# Editing a minibinder against a bacterial hemerythrin-like domain-containing protein

The target was a bacterial hemerythrin-like domain-containing protein.

Target sequence: MKIFEALRKDHDKQRALLKILLETQGESPTRQEYYQQLKDALATHAIAEERYFYAPLMQADETIALSRHGVAEHHQIDKLIAKLDDTEMSSPAWLAAFKQLTEKVEHHLAEEEREFFQMAGKALSEKEKHDLAEEYLAEMGS

Starting binder: MKKRKKTKKERAIRELIERAEEIPKELKRMLNESEEEGEEEWRKLLPVYVEVKYAIKELKKML

Folding the sequences together gives this model.
């Protein structure tokens, strides 16, 4: 399996969790449980992607700009999560903040899959793509 | 601008780049060391590292 396929699988998990949460209401047990799953999925994916995708790409002039952008977006997502954690889950403000998080995550994932993977594919060797996938999957698999 | 002034400015920029390159070299060593100390420290250093490397790349474009 190559690194891009591994990343896409985790991106699809994130999209599914976002969709489920948008359909929840109030401070239900369903919203609480899926929100925790989303936070865990985003956090574990972000660090593994930073270690095994963005950090390697910082070494080349042609891909450092995409690495800079991607890392910055991870931290913006972290700030939106913090805002959600400080917001009453049952309030209309929670859903409004969650929609902001959804828009940011979906934009980030689409940009990675559409632009960053293509640019990274030109910069990484076939061996690197397989080795990074192995390391990424090991980090994600616990 | 006179060619002489341009060449002097280019030399000054090259000297800045040479000195600046030591910063990401040291930051990379710190990143490698922080990997053993935990995810929090590593995640805090990574954005600093990338911003410095990117700034140097942009500075090189002035040549």
């Amino acid at each position: 399996m190559k690194i891009f396929e591994a990343l896409r699988k985790d991106h699809d998990k994130q999209r599914a969790l976002l969709k489920i949460l948008l359909e929840t209401q109030g401070e239900s047990p369903t919203r609480q449980e899926y929100y925790q799953q989303l936070k865990d999925a985003l956090a574990t994916h972000a660090i593994a992607e930073e270690r095994y995708f963005y950090a390697p790409l910082m070494q080349a002039d042609e891909t450092i700009a995409l690495s800079r952008h991607g890392v910055a977006e991870h931290h913006q997502i972290d700030k939106l999560i913090a805002k959600l954690d400080d917001t009453e889950m049952s309030s209309p403000a929670w859903l409004a903040a969650f929609k902001q998080l959804t828009e940011k995550v979906e934009h980030h994932l689409a940009e990675e899959e559409r632009e960053f993977f293509q640019m990274a594919g030109k910069a990484l060797s076939e061996k690197e793509k397989h080795d990074l996938a192995e390391e990424y999957l090991a980090e994600m698999g616990s | 601008m006179k060619k002489r002034k341009k060449t002097k400015k280019e030399r000054a920029i090259r000297e800045l780049i040479e000195r600046a390159e030591e910063i990401p070299k040291e930051l990379k060593r710190m990143l490698n060391e922080s990997e053993e100390e935990g995810e929090e420290e590593w995640r805090k250093l990574l954005p600093v590292y990338v911003e410095v490397k990117y700034a140097i790349k942009e500075l090189k474009k002035m040549l």

Every structure and binding outcome below was predicted by computation, and none was measured.

## Design 1: V50M and K53I

V50M and K53I, both in the binder's second helix, were predicted to weaken binding greatly. Binder V50 had sat against target M58, I64 and R68, with binder K53 also resting on I64. The variant could not be placed reliably. Methionine may have been too long for valine's space, though the paired edits cannot be separated. The starting binder remained the working design.

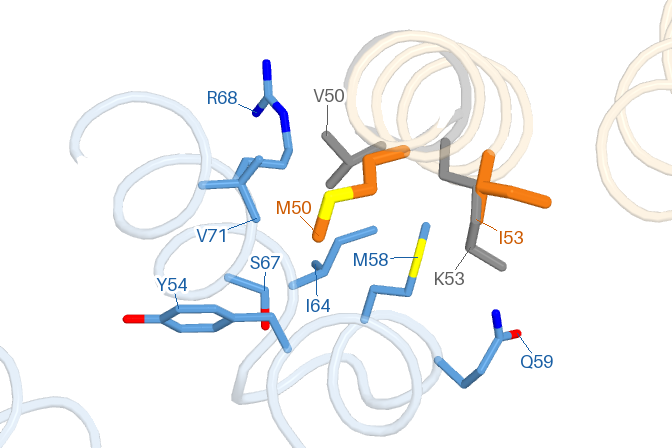
V50M and K53I near target M58, I64 and R68, with old side chains in gray, new ones in orange and target residues in blue. Dashes in these pictures mark polar contacts in a single prediction; a bond that most other predictions lack is treated as absent in the text.

## Design 2: R43E, L46E, P47Q and Y49R

With R43E, L46E, P47Q and Y49R, the modelled interface deteriorated sharply, leaving no dependable pose. Binder R43 had formed salt bridges with target E50 and D78, and binder L46 had lain against target E50 and M58. Glutamates at those positions would probably be repelled by this acidic patch. Binder P47 had touched target V71 and H75, while binder Y49 had hydrogen-bonded to target Q59.

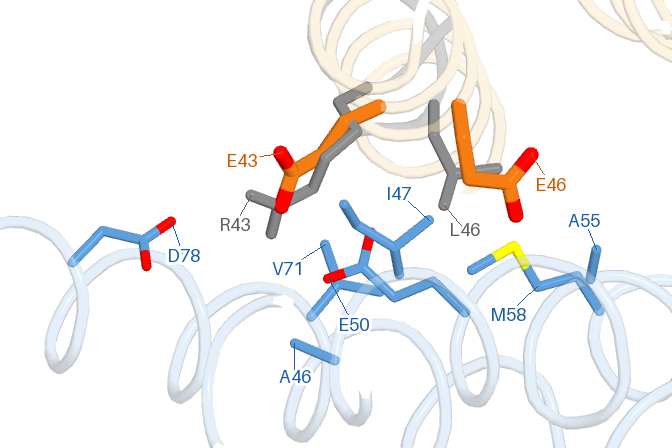
R43E and L46E beside target I47, E50, M58 and D78.

## Design 3: E39K and V50W

E39K with V50W was predicted to weaken binding severely. Binder E39 had lain on target I47, close to the like charge of target E139, so lysine could in principle have eased a repulsion. Any such benefit was perhaps outweighed by forcing tryptophan into valine's place beside target M58 and R68. The pose was too uncertain to check this.

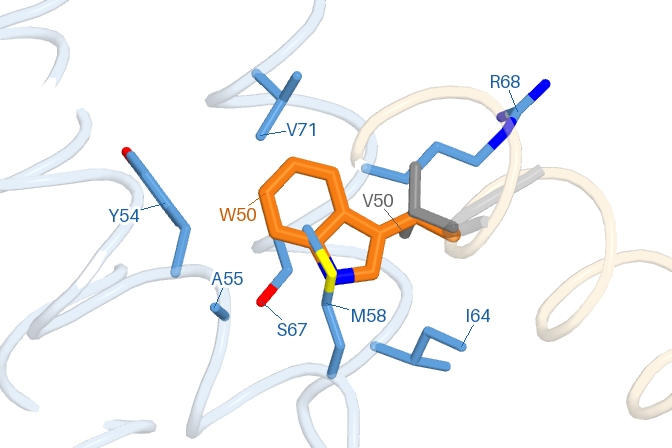
V50W laid onto the earlier pose, among target M58, I64, R68 and V71.

## Design 4: W42D, P47I, V50L and K53M

W42D, P47I, V50L and K53M made the modelled interface deteriorate badly, and no trustworthy placement emerged. Binder W42 had covered target I47, E50 and R51. Aspartate offers little of that broad surface and would bring a negative charge near E50. That is a plausible cost, although the accompanying edits also altered contact residues.

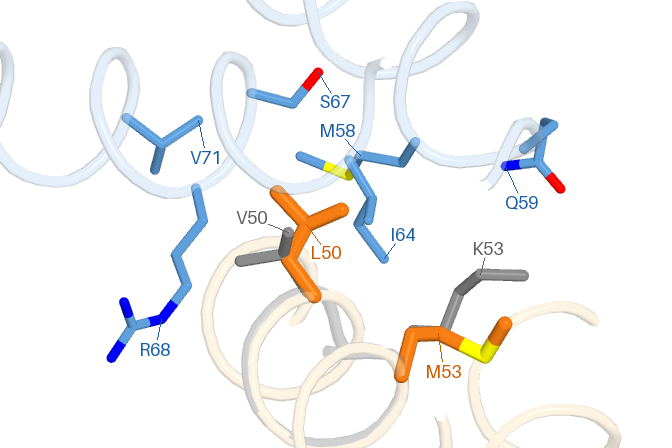
V50L and K53M overlaid on the earlier pose, near target M58, I64 and R68.

## Design 5: E51Q and Y54F

The pair E51Q and Y54F was predicted to weaken binding by a wide margin. Binder E51 had made a salt bridge with target R68, and binder Y54 had leaned on target I64, A65 and R68. The edits kept roughly the same shapes while removing a charge and a hydroxyl, yet the pose became unreliable. Losing the charge opposite R68 seems the likelier cause.

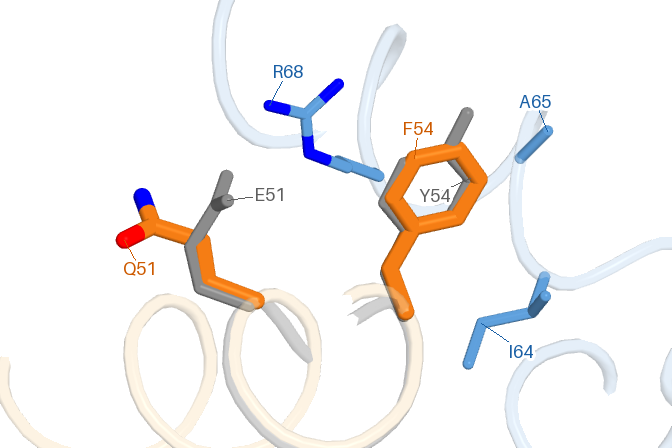
Y54F and E51Q on the earlier pose, facing target I64, A65 and R68.

## Design 6: E51A, K53W, Y54V and K57T

After E51A, K53W, Y54V and K57T, the modelled interface deteriorated greatly. The original binder residues had together covered target D61, I64, A65 and R68. Alanine cannot form the salt bridge to R68, and valine and threonine are shorter, β-branched residues that favor helices less. Either effect might explain why the binder found no clear position.

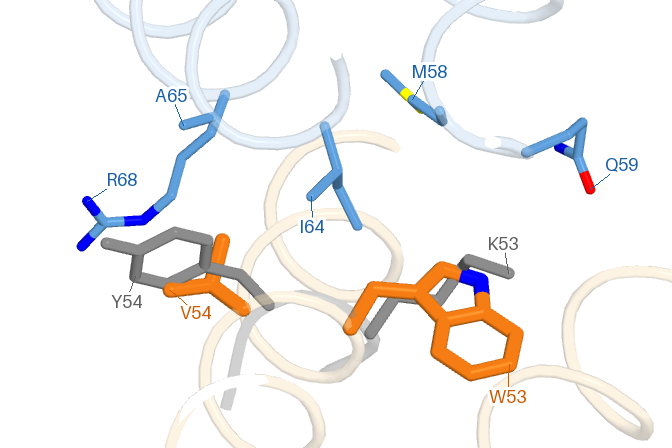
K53W and Y54V superimposed on the earlier pose, beside target M58, I64, A65 and R68.

## Design 7: P47K and V50Y

Combining P47K and V50Y was predicted to weaken binding drastically, with no credible pose. Binder P47 had met target V71 and H75, next to the site of binder V50. Replacing proline often helps a helix, but here compact residues gave way to large ones, which may have held the helix off the target.

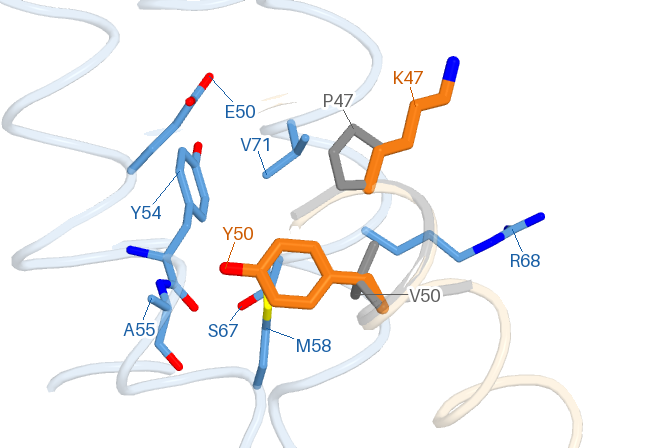
V50Y and P47K placed on the earlier pose, near target M58, R68 and V71.

## Design 8: K28E, E51D, K53M and K57E

K28E, E51D, K53M and K57E caused a steep deterioration of the modelled interface and left the placement unresolved. Binder K28, in the first helix, had only grazed target Q59. Binder K57 had rested against target D61 and I64, where glutamate would face a like charge. Aspartate at binder position 51 might also have been too short to reach target R68.

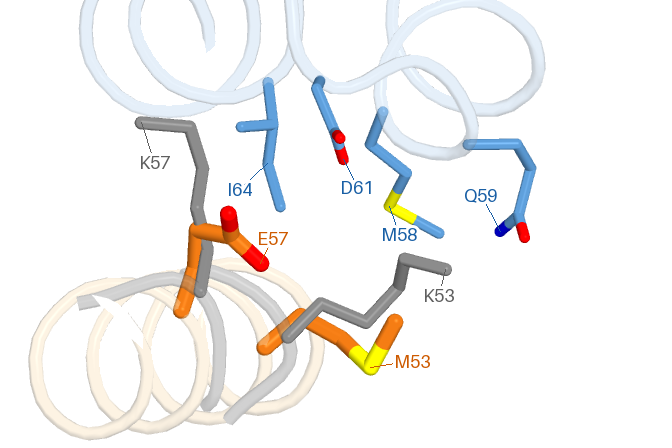
K57E and K53M beside target M58, Q59, D61 and I64.

## Design 9: R43K and K57R

R43K and K57R were predicted to weaken binding heavily. Both positions kept their charge, but the binder no longer settled convincingly. The broad guanidinium group of binder R43 may span target E50 and D78 in a way that lysine cannot. A cost from the larger arginine near target D61 and I64 is also possible.

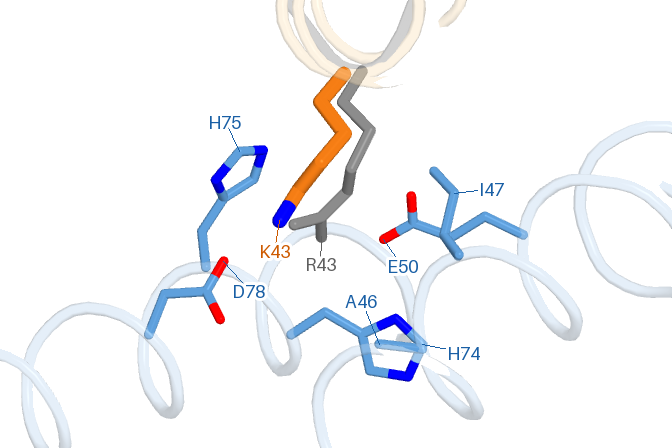
R43K among target I47, E50, H74 and D78.

## Design 10: Y49L and Y54T

Y49L and Y54T left predicted binding essentially unchanged, although the binder adopted a different pose. Binder Y49 had contacted target M58 and Q59, whereas leucine found no steady partner. Binder T54 hydrogen-bonded to target R51, replacing tyrosine's contacts with target I64, A65 and R68. The tie therefore says little about whether the tyrosines were dispensable in the original pose. Neither edit was kept.

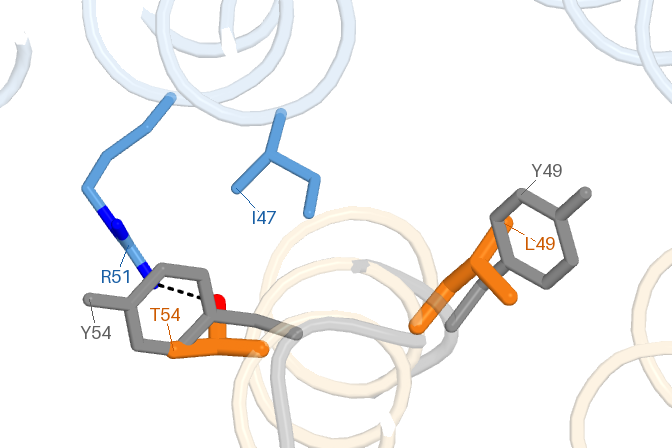
Y54T and Y49L with target I47 and R51, the old binder laid onto the new pose.

## Design 11: R43S and K57N

With R43S and K57N, the modelled interface deteriorated severely and the pose became doubtful. Serine is neutral and short, so it could not reproduce the salt bridges from binder R43 to target E50 and D78. Asparagine likewise offered less reach than lysine toward target D61 and I64.

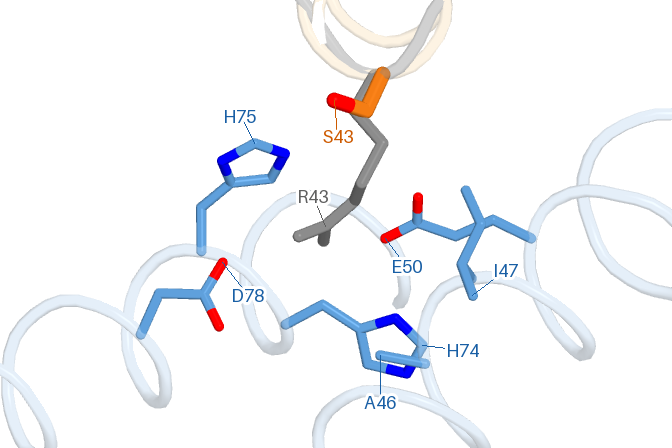
R43S mapped onto the earlier pose, near target I47, E50 and D78.

## Design 12: E39L, W42Y, R43Y and Y54F

E39L, W42Y, R43Y and Y54F were together predicted to weaken binding greatly, and yielded no reliable complex. Binder E39, W42 and R43 had all touched target I47. Leucine and tyrosine could suit that nonpolar side chain, but probably could not compensate for losing arginine's charge beside target E50 and D78.

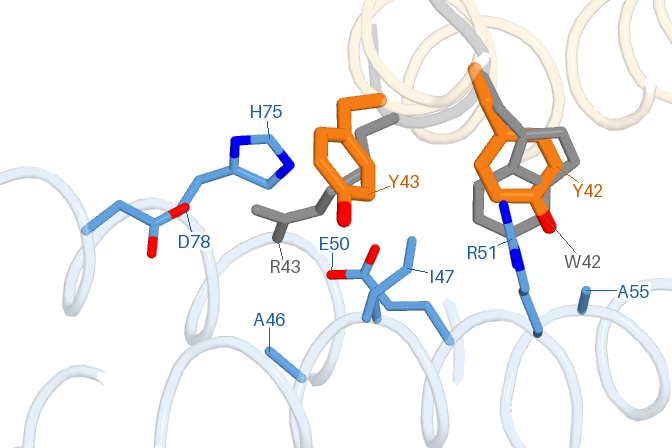
R43Y and W42Y laid over the earlier pose, beside target I47, E50, R51 and D78.

## Design 13: E15K, E35W, G38D and K61E

With E15K, E35W, G38D and K61E, the modelled interface improved greatly. Binder E35, in the first helix, had made no lasting target contact. Tryptophan there lay against target R51 and Y52 and formed a backbone hydrogen bond with R51. The unedited binder E39 also gained a salt bridge to R51.

Binder positions 15, 38 (in the loop) and 61 had no steady target contact before or after. E35W is thus the likeliest contributor, since a flat indole suits both arginine and tyrosine, but it was not tested alone. All four edits entered the working design.

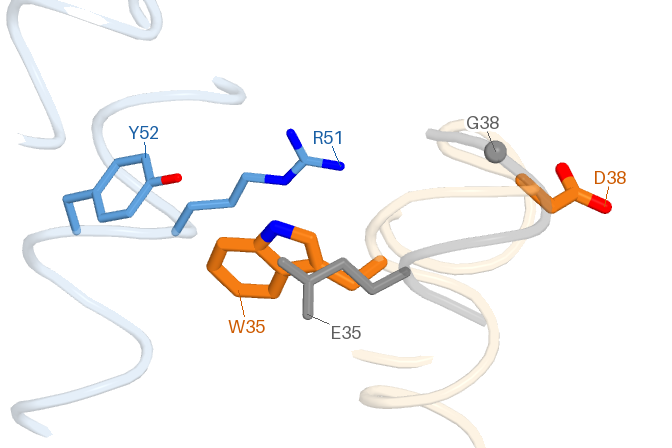
E35W and G38D with target R51 and Y52.

## Design 14: K28I, R43H, L46W and P47V

K28I, R43H, L46W and P47V were predicted to weaken binding relative to the new working design. Binder H43 still touched target I47 and hydrogen-bonded to target E50, but arginine's salt bridges were gone. Binder W46 added contacts with target Y54 and A55 and a hydrogen bond to E50, while binder I28 and V47 had no steady partners.

Target R51 lost its backbone hydrogen bond with binder W35 and its salt bridge with binder E39. The polar losses apparently outweighed the added packing, and the edits were dropped.

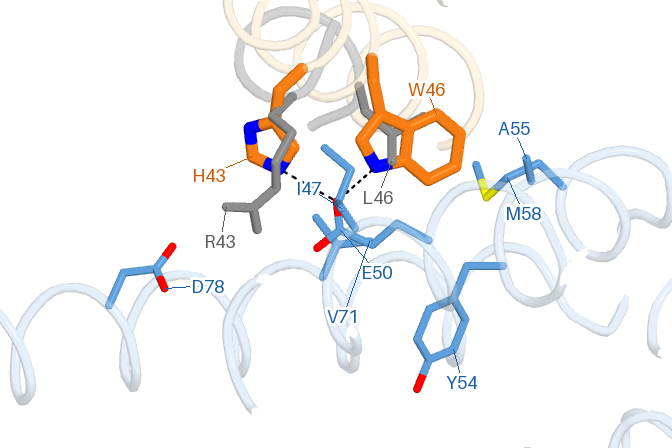
L46W and R43H among target I47, E50, Y54, M58 and D78.

## Design 15: R43M, V50A, E51G and K57H

R43M, V50A, E51G and K57H made the modelled interface deteriorate drastically, with no convincing placement. The edits removed the binder charges that had paired with target E50, D78 and R68, and shrank the side chain resting on target M58. Glycine may also have loosened the helix.

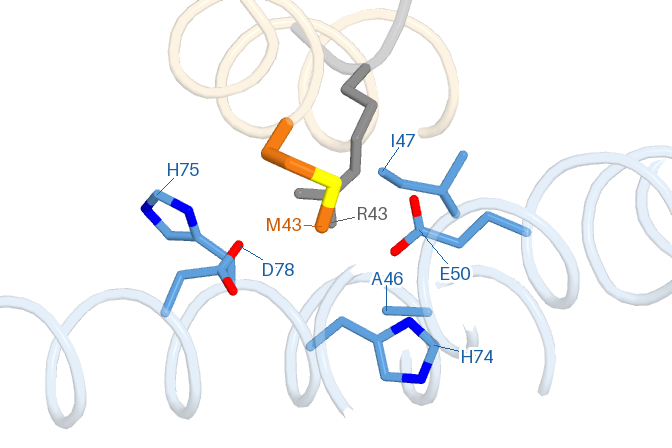
R43M beside target I47, E50, H75 and D78.

## Design 16: E39W, R43T, Y54E and K57F

The set E39W, R43T, Y54E and K57F was predicted to weaken binding. The edited residues left their old partners, including target I47, E50 and I64, as the binder moved elsewhere. Binder W39 now met target K9 and D12, and binder T43 met target A16. Binder E54 hydrogen-bonded to target S28 and T30, while binder F57 lay on target E27 and P29. These contacts seemingly did not repay the loss of the original site.

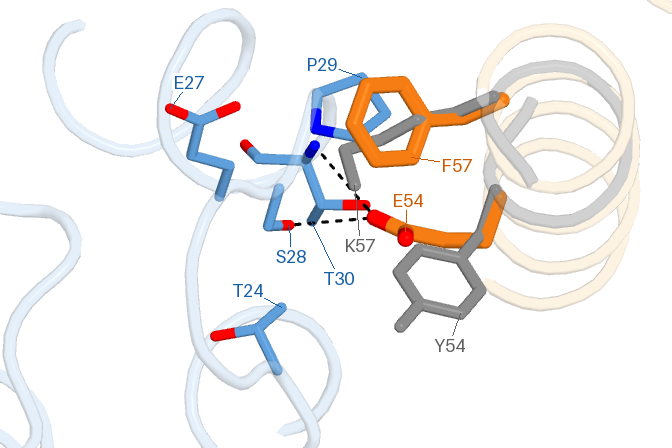
Y54E and K57F near target E27, S28, P29 and T30, with the old binder laid onto the new pose.

## Design 17: K28S and R43N

Following K28S and R43N, the modelled interface deteriorated sharply and the binder could not be positioned with confidence. Because binder K28 had merely brushed target Q59, the more probable cause was R43N, whose neutral amide cannot form salt bridges with target E50 and D78.

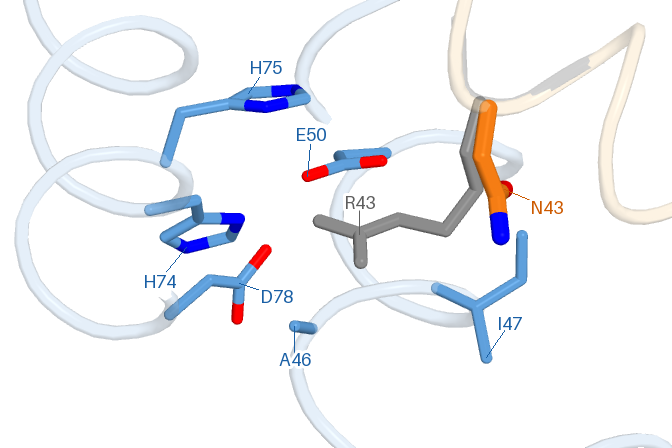
R43N set onto the earlier pose, near target I47, E50 and D78.

## Design 18: E39V and L46F

E39V and L46F were predicted to strengthen binding. Binder F46 kept leucine's contacts with target E50, M58 and V71 and extended to target Y54 and A55. Binder V39 stayed on target I47, giving up the salt bridge to target R51 but also removing a like charge near target E139. Binder K53 gained contact with M58.

The phenyl ring probably filled this largely nonpolar patch better than leucine. Tryptophan had reached the same residues in design 14, but there R43 was also replaced. Neither edit was isolated, and both joined the working design.

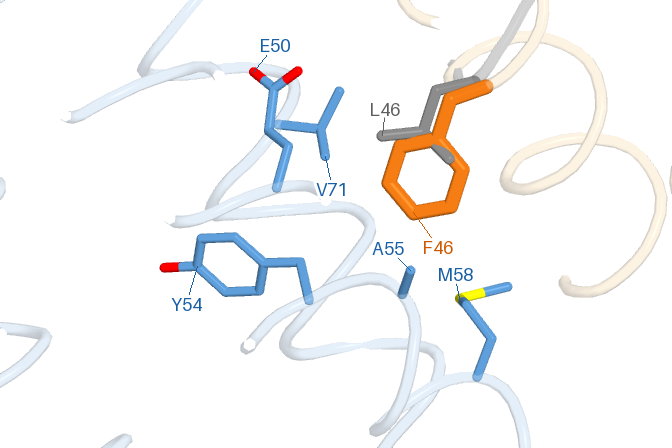
L46F against target E50, Y54, A55, M58 and V71.

## Design 19: W35Q and Y54E

With W35Q and Y54E, the modelled interface deteriorated greatly. Binder Q35 retained the backbone hydrogen bond to target R51 but lost tryptophan's packing against target R51 and Y52. Binder E54 still touched target I64 and R68, but no longer A65. This suggests that aromatic surface mattered at one or both positions. The edits were discarded.

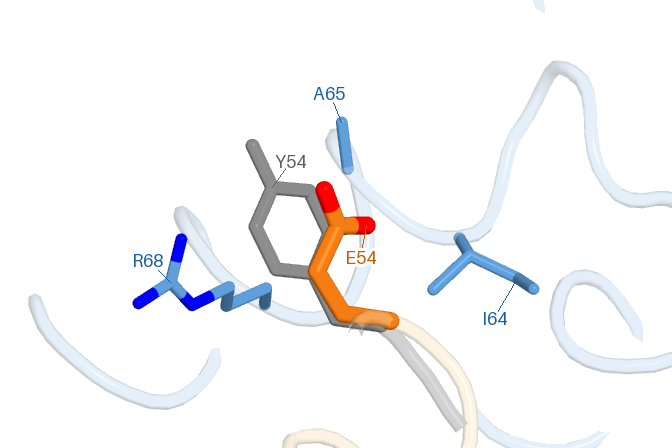
Binder Y54E beside target I64, A65 and R68.

## The resulting binder

Design 18 was the best overall, with predicted binding far stronger than that of the starting binder. It carried E15K, E35W, G38D, E39V, L46F and K61E.

Final sequence: MKKRKKTKKERAIRKLIERAEEIPKELKRMLNESWEEDVEEWRKLFPVYVEVKYAIKELKEML

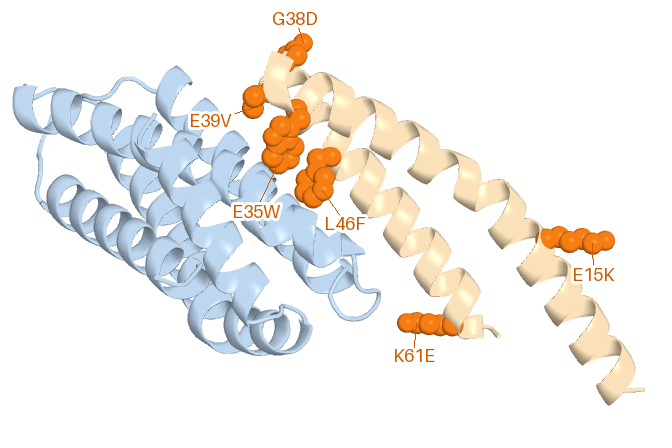
The whole final complex, with the target pale blue, the binder pale orange and side chains that differ from the start as orange spheres.

## What this target wants from a binder

The predictions favored a helical face with a nonpolar center and salt bridges on either side. Edits always came in groups, so preferences at individual positions remain inferences.

At the center, they favored an aromatic binder F46 against target Y54, A55, M58 and V71, and a compact binder V50 against target M58 and R68. On the flanks, they favored binder R43 for target E50 and D78, and binder E51 for target R68. Large aromatics suited the area around target R51, where binder W35 and W42 lay, and a small nonpolar binder V39 suited target I47. Binder P47, Y49, K53, Y54 and K57 completed the face across target V71, M58, I64, A65 and D61.

The predictions argued against replacing binder R43, V50 or E51: every design that did so fared worse, even with lysine, leucine or aspartate, respectively. They also disfavored designs that traded binder W35 or W42 for smaller residues, or put acidic side chains near target E50, D78 or D61.